# Reading a Minibinder Interface on RimI

The target is the bacterial ribosomal protein S18 acetylase RimI: MPIVRLGPQDGDRLRTLRLEALRDAPDAFGGTLEDAATRPADDWRRQLVDLATFFAVEEGRDVGMARAARHPSEPGTGELLSMWVAPAARGHGVGDALIAAIVDWARGEGLRRLVLDVGDANGPAVALYARNGFVATGNTGTLPPPRTHVREHQRARTL

The starting design is a 64-residue minibinder with three helices: MPKTFNEKLSGYSDEQKKDIFNAIKEVYKKGGDLDKIEFKDGVKLTPEQKKEFYEAMQNYVELR

Predicted complex (target, then binder):
């Protein structure tokens, strides 16, 4: 399936899938459905300027997303965030394809390492990241309030 | 981190970026006094700059 990189004019497209992701898996993400739903159009455009955003398209439908950015304080490190695959598209290699696109992006940026956070209870995502070379770093945390009960572990991959 | 936060870090050394990010993150996590933060190596942020970094940290967390 094709992986496409969104540009700043794709704000409505990003909003649609991000809200679907938050509705489907509210504990997988740092933001909430309520917060995202109230963001103005210019904020969605700014997100596309600020983050490298990749969508998976299957049979003309947006079925998955992931985003990446440079780590703000670790030189040579990128972050993978906002990974989501629609339930109907799971088991089709969509997550693996999104990771490959982000790895290509990170290499083109000259990055030497990618990190991410994944919920301890999210077995499918943990398995996806493990088979793509992301190993646990030992760093743990939680989602921000009001979901501090959701525990996360950092994983990293050398590029 | 989104470009807006990274743009505010532009012009600082890698060590200064780490100091700024970690200090703002700690205040965000623990709720300390933003104006009392001191930085190494001559980094000085105005109260307005500290507020801008704090708001960028909130957004960073929400976009994850």
């Amino acid at each position: 399936m094709p992986i496409v990189r969104l540009g700043p004019q794709d704000g409505d497209r990003l909003r649609t899938l991000r809200l679907e992701a938050l509705r489907d898996a509210p504990d997988a993400f740092g933001g909430t459905l309520e917060d995202a739903a109230t963001r103005p159009a210019d904020d969605w455009r700014r997100q596309l300027v600020d983050l490298a955003t990749f969508f998976a398209v299957e049979e003309g439908r947006d079925v998955g997303m992931a985003r990446a950015a440079r780590h703000p304080s670790e030189p040579g490190t990128g972050e993978l965030l906002s990974m989501w695959v629609a339930p109907a598209a799971r088991g089709h290699g969509v997550g693996d394809a999104l990771i490959a696109a982000i790895v290509d992006w990170a290499r083109g940026e000259g990055l030497r390492r990618l990190v991410l956070d994944v919920g301890d209870a999210n077995g499918p995502a943990v398995a996806l990241y493990a088979r793509n070379g992301f190993v646990a770093t030992g760093n743990t945390g939680t989602l921000p309030p009001p979901r501090t009960h959701v525990r996360e572990h950092q994983r990293a991959r050398t590029l | 981190m989104p470009k807006t936060f990274n743009e505010k870090l532009s012009g600082y050394s890698d060590e200064q970026k780490k100091d700024i990010f970690n200090a703002i993150k700690e205040v965000y996590k623990k709720g300390g006094d933003l104006d009392k933060i001191e930085f190494k190596d001559g980094v000085k942020l105005t109260p307005e700059q500290k507020k801008e970094f704090y708001e960028a940290m909130q957004n960073y967390v929400e976009l994850r």

The site on RimI combines charged residues, including Arg18, Asp35, Arg39 and Glu79, with loops around Gly30, Pro72 and Pro144. All structures and effects on binding here are computed by a model rather than measured. Each variant is made from, and compared with, the template: the best design so far.

## 1. Met1→Gly

Binder Met1 rests against target Pro72, and its backbone hydrogen-bonds to Arg70 and Glu79. What happens without its side chain?

Prediction: The effect is positive, and this variant becomes the template. Gly1 only grazes target Arg46, but binder Lys29 gains a hydrogen bond to the Thr142 backbone, and binder Tyr60 meets Pro72. A flexible terminus may let the helices settle differently.

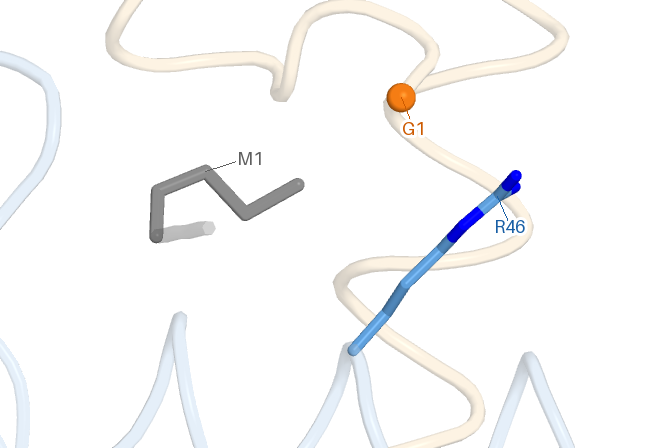
Met1→Gly near target Arg46, with the old side chain gray, the new residue orange and target residues blue. Each close-up shows one of several predicted models, with close polar atoms joined by dashes; the description keeps to bonds found in a majority of the models.

## 2. Tyr28→Trp

Binder Tyr28, in helix 2, lies against target Pro144. How does a larger ring fare?

Prediction: It scores below the template. Trp28 still meets Pro144, but binder Lys29 loses its hydrogen bond and binder Leu9 leaves target Pro72. The extra bulk may shift the helices.

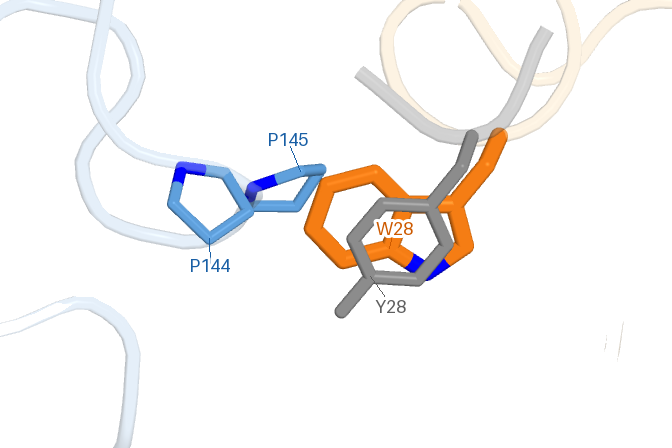
Tyr28→Trp beside target Pro144 and Pro145.

## 3. Lys17→Glu

Binder Lys17, also in helix 2, touches target Ser73. What does reversing its charge do?

Prediction: Modelled binding is weaker. Glu17 hardly reaches target Pro72 and Ser73, and binder Asn6 and Leu9 lose contacts with that stretch. Lysine's long side chain probably helps with packing.

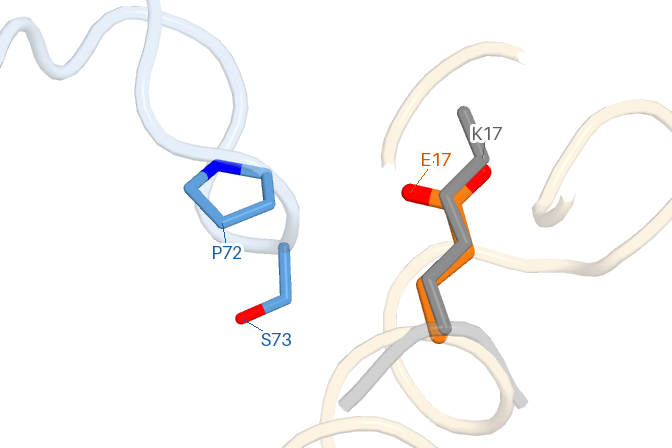
Lys17→Glu near target Pro72 and Ser73.

## 4. Arg64→Glu

The binder's terminal Arg64 forms salt bridges with target Glu79 and Asp117, touches Leu81, and hydrogen-bonds through its backbone to Arg18 and Gly30. What follows from an acid here?

Prediction: Computed affinity decreases sharply, and no reliable pose emerges. Repulsion from the target's carboxylates is a likely cause.

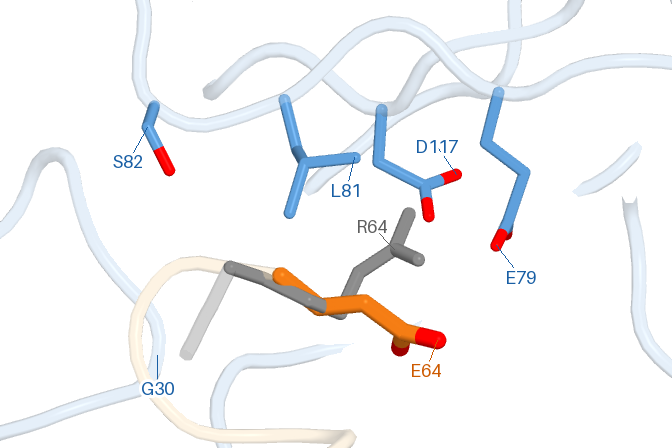
Arg64→Glu overlaid on the template pose, near target Glu79, Leu81 and Asp117.

## 5. Leu9→His and Asp14→Glu

Binder Leu9, in helix 1, contacts target Pro72, while binder Asp14, in helix 2, contacts Pro75. How do a polar ring and a longer acid compare?

Prediction: The effect is strongly negative. The binder cannot be placed with confidence, so contacts offer no explanation, and neither substitution can be singled out.

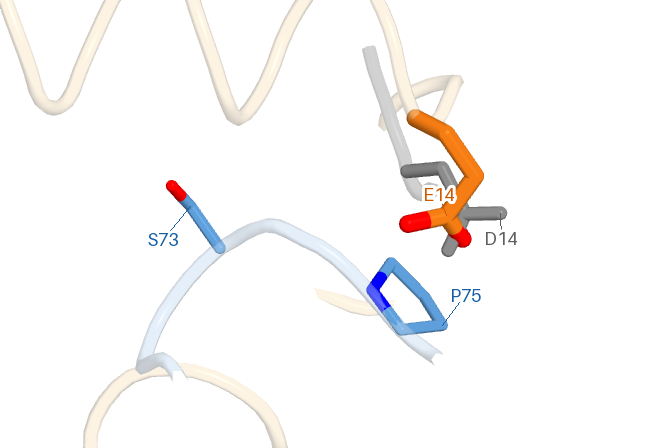
Asp14→Glu near target Ser73 and Pro75.

## 6. Arg64→Ser

Binder Arg64 pairs with target Glu79 and Asp117. What if it becomes small and neutral?

Prediction: Expected binding is weaker. Ser64 keeps the backbone bonds and the Leu81 contact, and adds a hydrogen bond to target Gly30. These apparently cannot replace the positive charge.

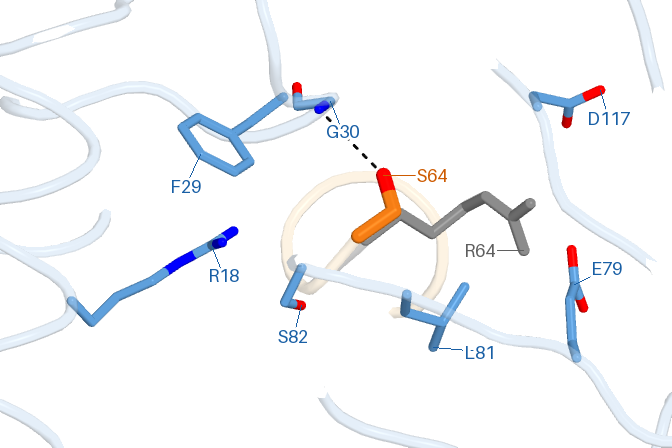
Arg64→Ser among target Arg18, Gly30, Glu79 and Leu81.

## 7. Leu9→Gly and Glu62→Asp

Binder Leu9 touches target Pro72. Binder Glu62, in helix 3, forms a salt bridge with target Arg39 but sits near the like-charged Asp35. What does shortening both do?

Prediction: The variant scores below the template. Gly9 makes no lasting contact, and Asp62 loses the bridge while remaining near Asp35. Either substitution could be responsible.

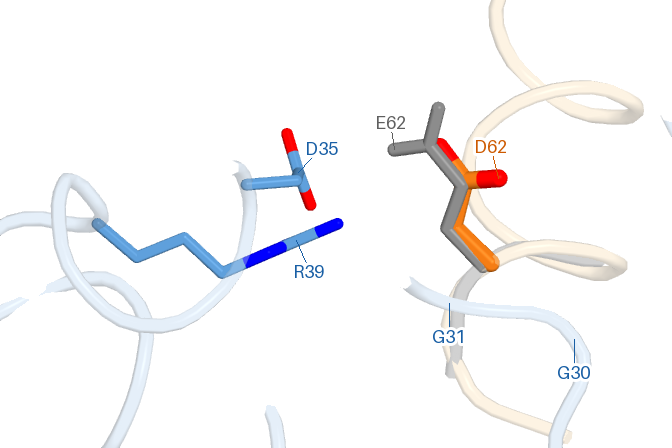
Glu62→Asp near target Gly31, Asp35 and Arg39.

## 8. Asn6→Val and Phe21→Gln

Binder Asn6 hydrogen-bonds to the target's Arg70 backbone and touches Pro72, while binder Phe21 covers His71, Pro72 and Ser73. What if the polar position turns nonpolar, and the aromatic one polar?

Prediction: Modelled affinity decreases greatly, leaving no dependable pose. Valine cannot make that side-chain bond and glutamine lacks the ring, so either loss might matter.

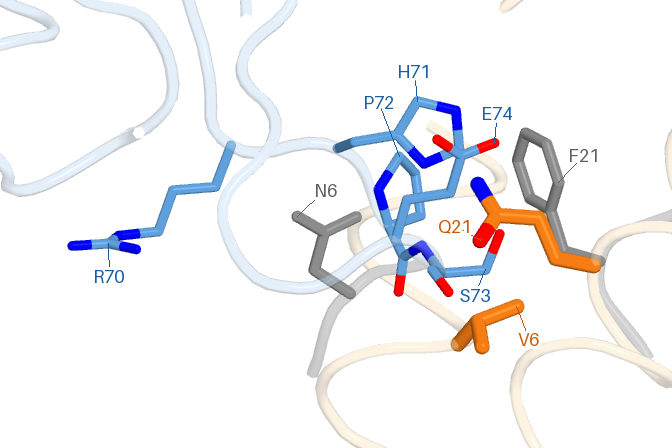
Asn6→Val and Phe21→Gln overlaid on the template pose, along target Arg70 to Glu74.

## 9. Leu63→Thr

Binder Leu63 nestles against target Gln47 and Leu51, with its backbone bonded to Arg67 and Ser82. How does threonine compare?

Prediction: The effect is negative. Thr63 keeps Gln47 and Arg67 but loses Leu51 and Ser82, and binder Glu62 loses backbone bonds. Leucine's nonpolar reach probably steadies this end of helix 3.

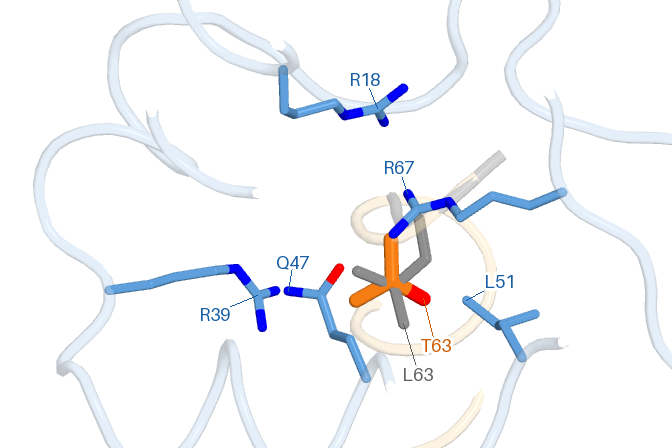
Leu63→Thr near target Gln47, Leu51 and Arg67.

## 10. Arg64→Phe

Besides its salt bridges, binder Arg64 contacts target Leu81. What does a hydrophobic ring do there?

Prediction: Computed binding is much weaker, with no trustworthy pose. A rigid, uncharged ring probably fits poorly beside the target's acids.

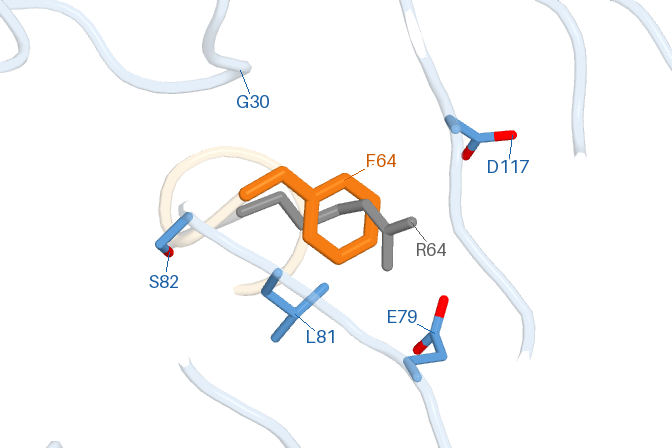
Arg64→Phe near target Glu79, Leu81 and Asp117.

## 11. Arg64→Tyr

Tyrosine offers a hydroxyl where binder Arg64 meets target Glu79 and Asp117. How does it fare?

Prediction: It scores far below the template, and its placement is uncertain. Since serine costs less, the rings may add a shape penalty to the loss of charge.

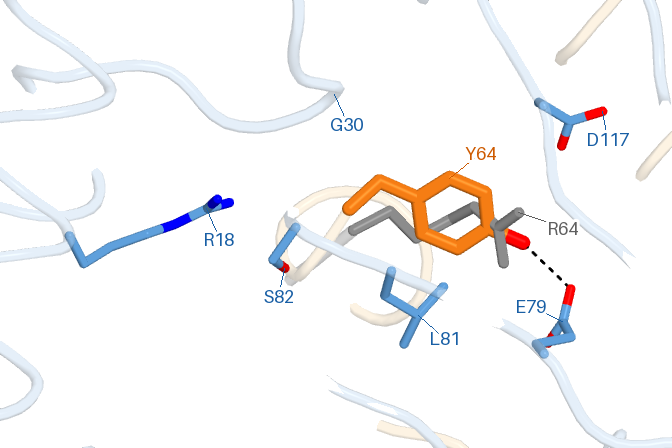
Arg64→Tyr near target Arg18, Glu79 and Asp117.

## 12. Asp41→Thr and Glu62→Gln

Binder Asp41 lies in a loop without persistent target contact, while binder Glu62 sits by target Arg39 and Asp35. What happens when both charges go?

Prediction: Expected affinity increases, and both substitutions enter the template. Thr41 still has no steady partner. Gln62 rests against Asp35 and hydrogen-bonds to the target's Thr32 backbone. Relief of repulsion may outweigh losing the Arg39 bridge and binder Arg64's bridge to Asp117, though neither substitution is tested alone.

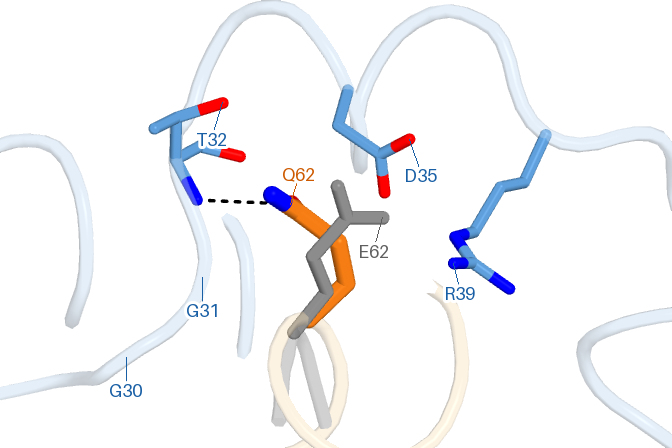
Glu62→Gln near target Thr32, Asp35 and Arg39.

## 13. Tyr28→Ile

Binder Tyr28 still lies against target Pro144. What does a branched aliphatic side chain do instead?

Prediction: The effect is large and negative. Ile28 merely brushes target Pro145, and binder Thr4 and Val61 lose contacts with target Asp50 and Gly30, respectively. Isoleucine probably lacks the reach and flat face that suit proline.

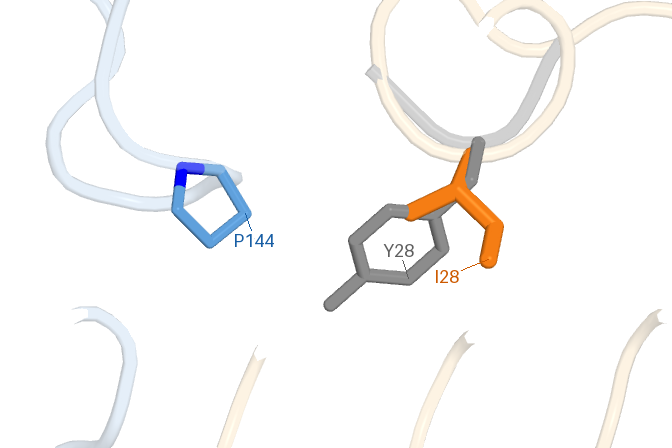
Tyr28→Ile beside target Pro144.

## 14. Glu7→Thr and Tyr28→Arg

Binder Glu7 lies near the like-charged target Asp50, and binder Tyr28 meets Pro144. What comes of removing an acid and adding a base?

Prediction: Modelled binding is far weaker. Thr7 has no stable contact. Arg28 still touches Pro144, but binder Lys29 loses its hydrogen bond, and binder Arg64 trades target Glu79 for Asp117 and Glu152. The other substitutions at position 28 point to tyrosine's loss, although Thr7 may contribute.

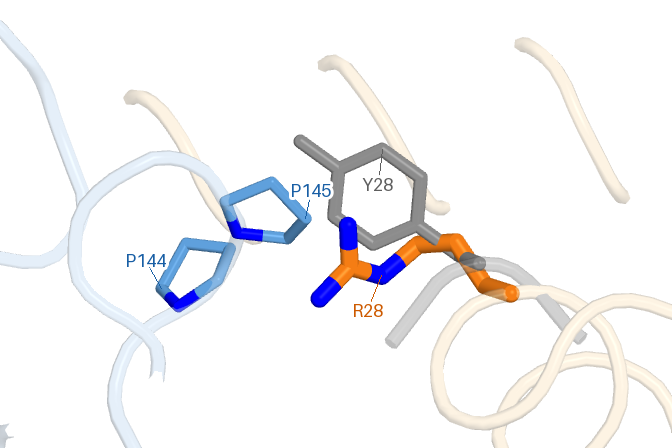
Tyr28→Arg beside target Pro144 and Pro145.

## 15. Phe5→Met

Binder Phe5, in helix 1, only skims target Pro72. How does a flexible nonpolar chain compare?

Prediction: The variant scores above the template and replaces it. Met5 settles against Pro72, probably because it bends where the ring cannot.

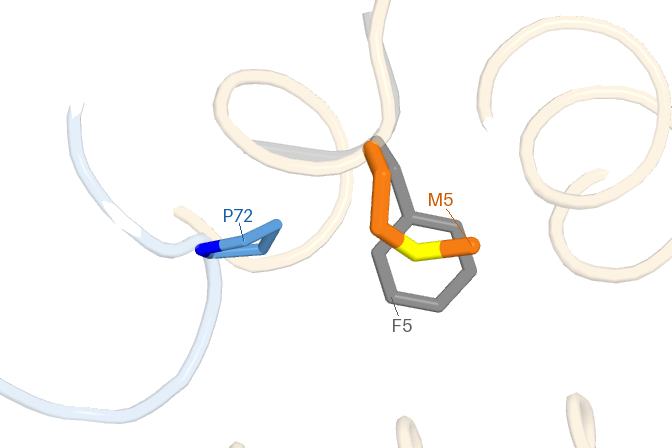
Phe5→Met beside target Pro72.

## 16. Lys17→Thr and Asn59→Glu

Binder Lys17 touches target Ser73, and binder Asn59, in helix 3, hydrogen-bonds to Arg39. What do a shorter chain and a new acid bring?

Prediction: Computed affinity decreases. Thr17 scarcely reaches the target loop, while Glu59 forms a salt bridge with Arg39 but approaches target Asp43. Lost packing, repulsion or both may outweigh the bridge.

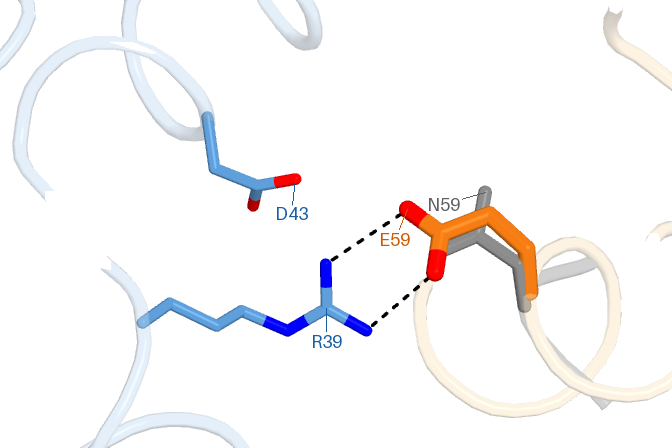
Asn59→Glu near target Arg39 and Asp43.

## 17. Leu9→Phe

Binder Leu9 leans on target Pro72. What if it becomes aromatic?

Prediction: The effect is negative. Phe9 keeps that contact, binder Asp14 meets target Pro75, and binder Lys29 pairs with target Glu152. These contacts do not explain the decline.

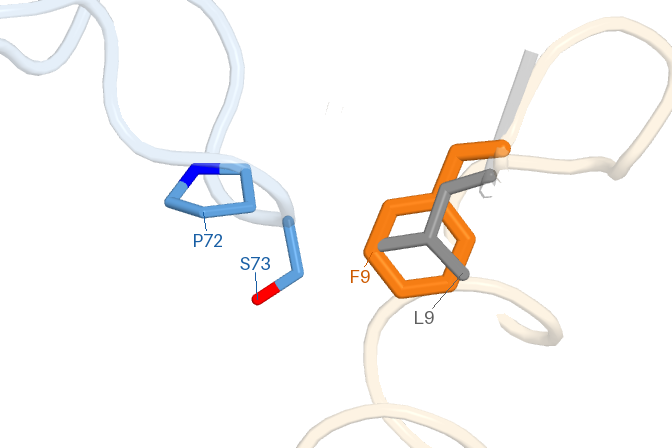
Leu9→Phe near target Pro72 and Ser73.

## 18. Gly1→Thr

Binder Gly1 makes only glancing contact with target Arg46. What does a small side chain change?

Prediction: Expected binding is about the same, so the template keeps glycine. Thr1 rests against Arg46, a contact that seems to add little.

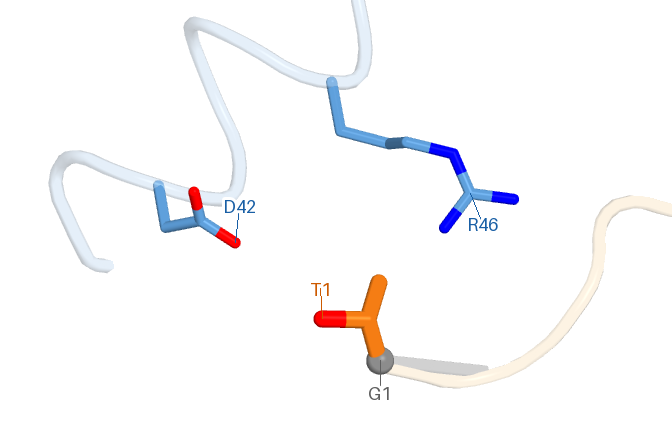
Gly1→Thr near target Asp42 and Arg46.

## What RimI wants from a binder

The best design carries Met1→Gly, Phe5→Met, Asp41→Thr and Glu62→Gln. It scores far above the starting design, and its interface is predicted with confidence.

Its sequence is: GPKTMNEKLSGYSDEQKKDIFNAIKEVYKKGGDLDKIEFKTGVKLTPEQKKEFYEAMQNYVQLR

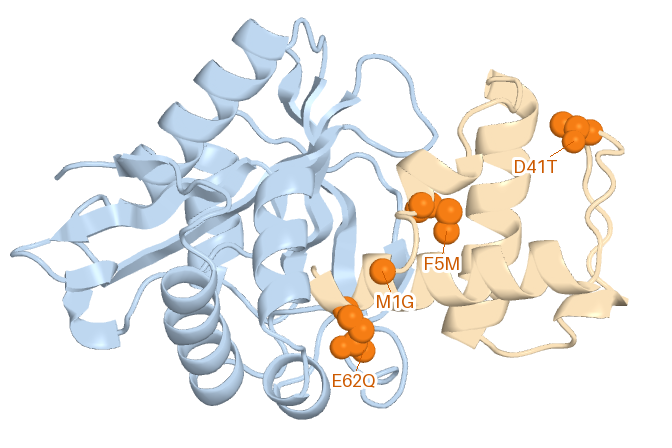
The final complex, with the target pale blue, the binder pale orange and substituted side chains as orange spheres.

The predictions favor a binder whose C-terminal backbone hydrogen-bonds to target Arg18, Gly30, Gly31, Arg67 and Ser82. There, they prefer arginine at binder position 64 facing target Glu79, leucine at 63 against Gln47 and Leu51, and probably a neutral amide at 62 beside Asp35.

Around target Pro72 and Ser73, they favor flexible or aliphatic packing from binder Met5, Leu9 and Lys17, along with Asn6 and Phe21, which are tested only together. At target Pro144, binder Tyr28 outperforms every replacement tried. Position 1 does as well with threonine as with glycine.

The predictions argue against acids or rings at binder position 64, a smaller polar residue at 63, an acid at 17, and extra bulk at 9 or 28. An added salt bridge is no guarantee of stronger predicted binding, especially when packing is lost elsewhere.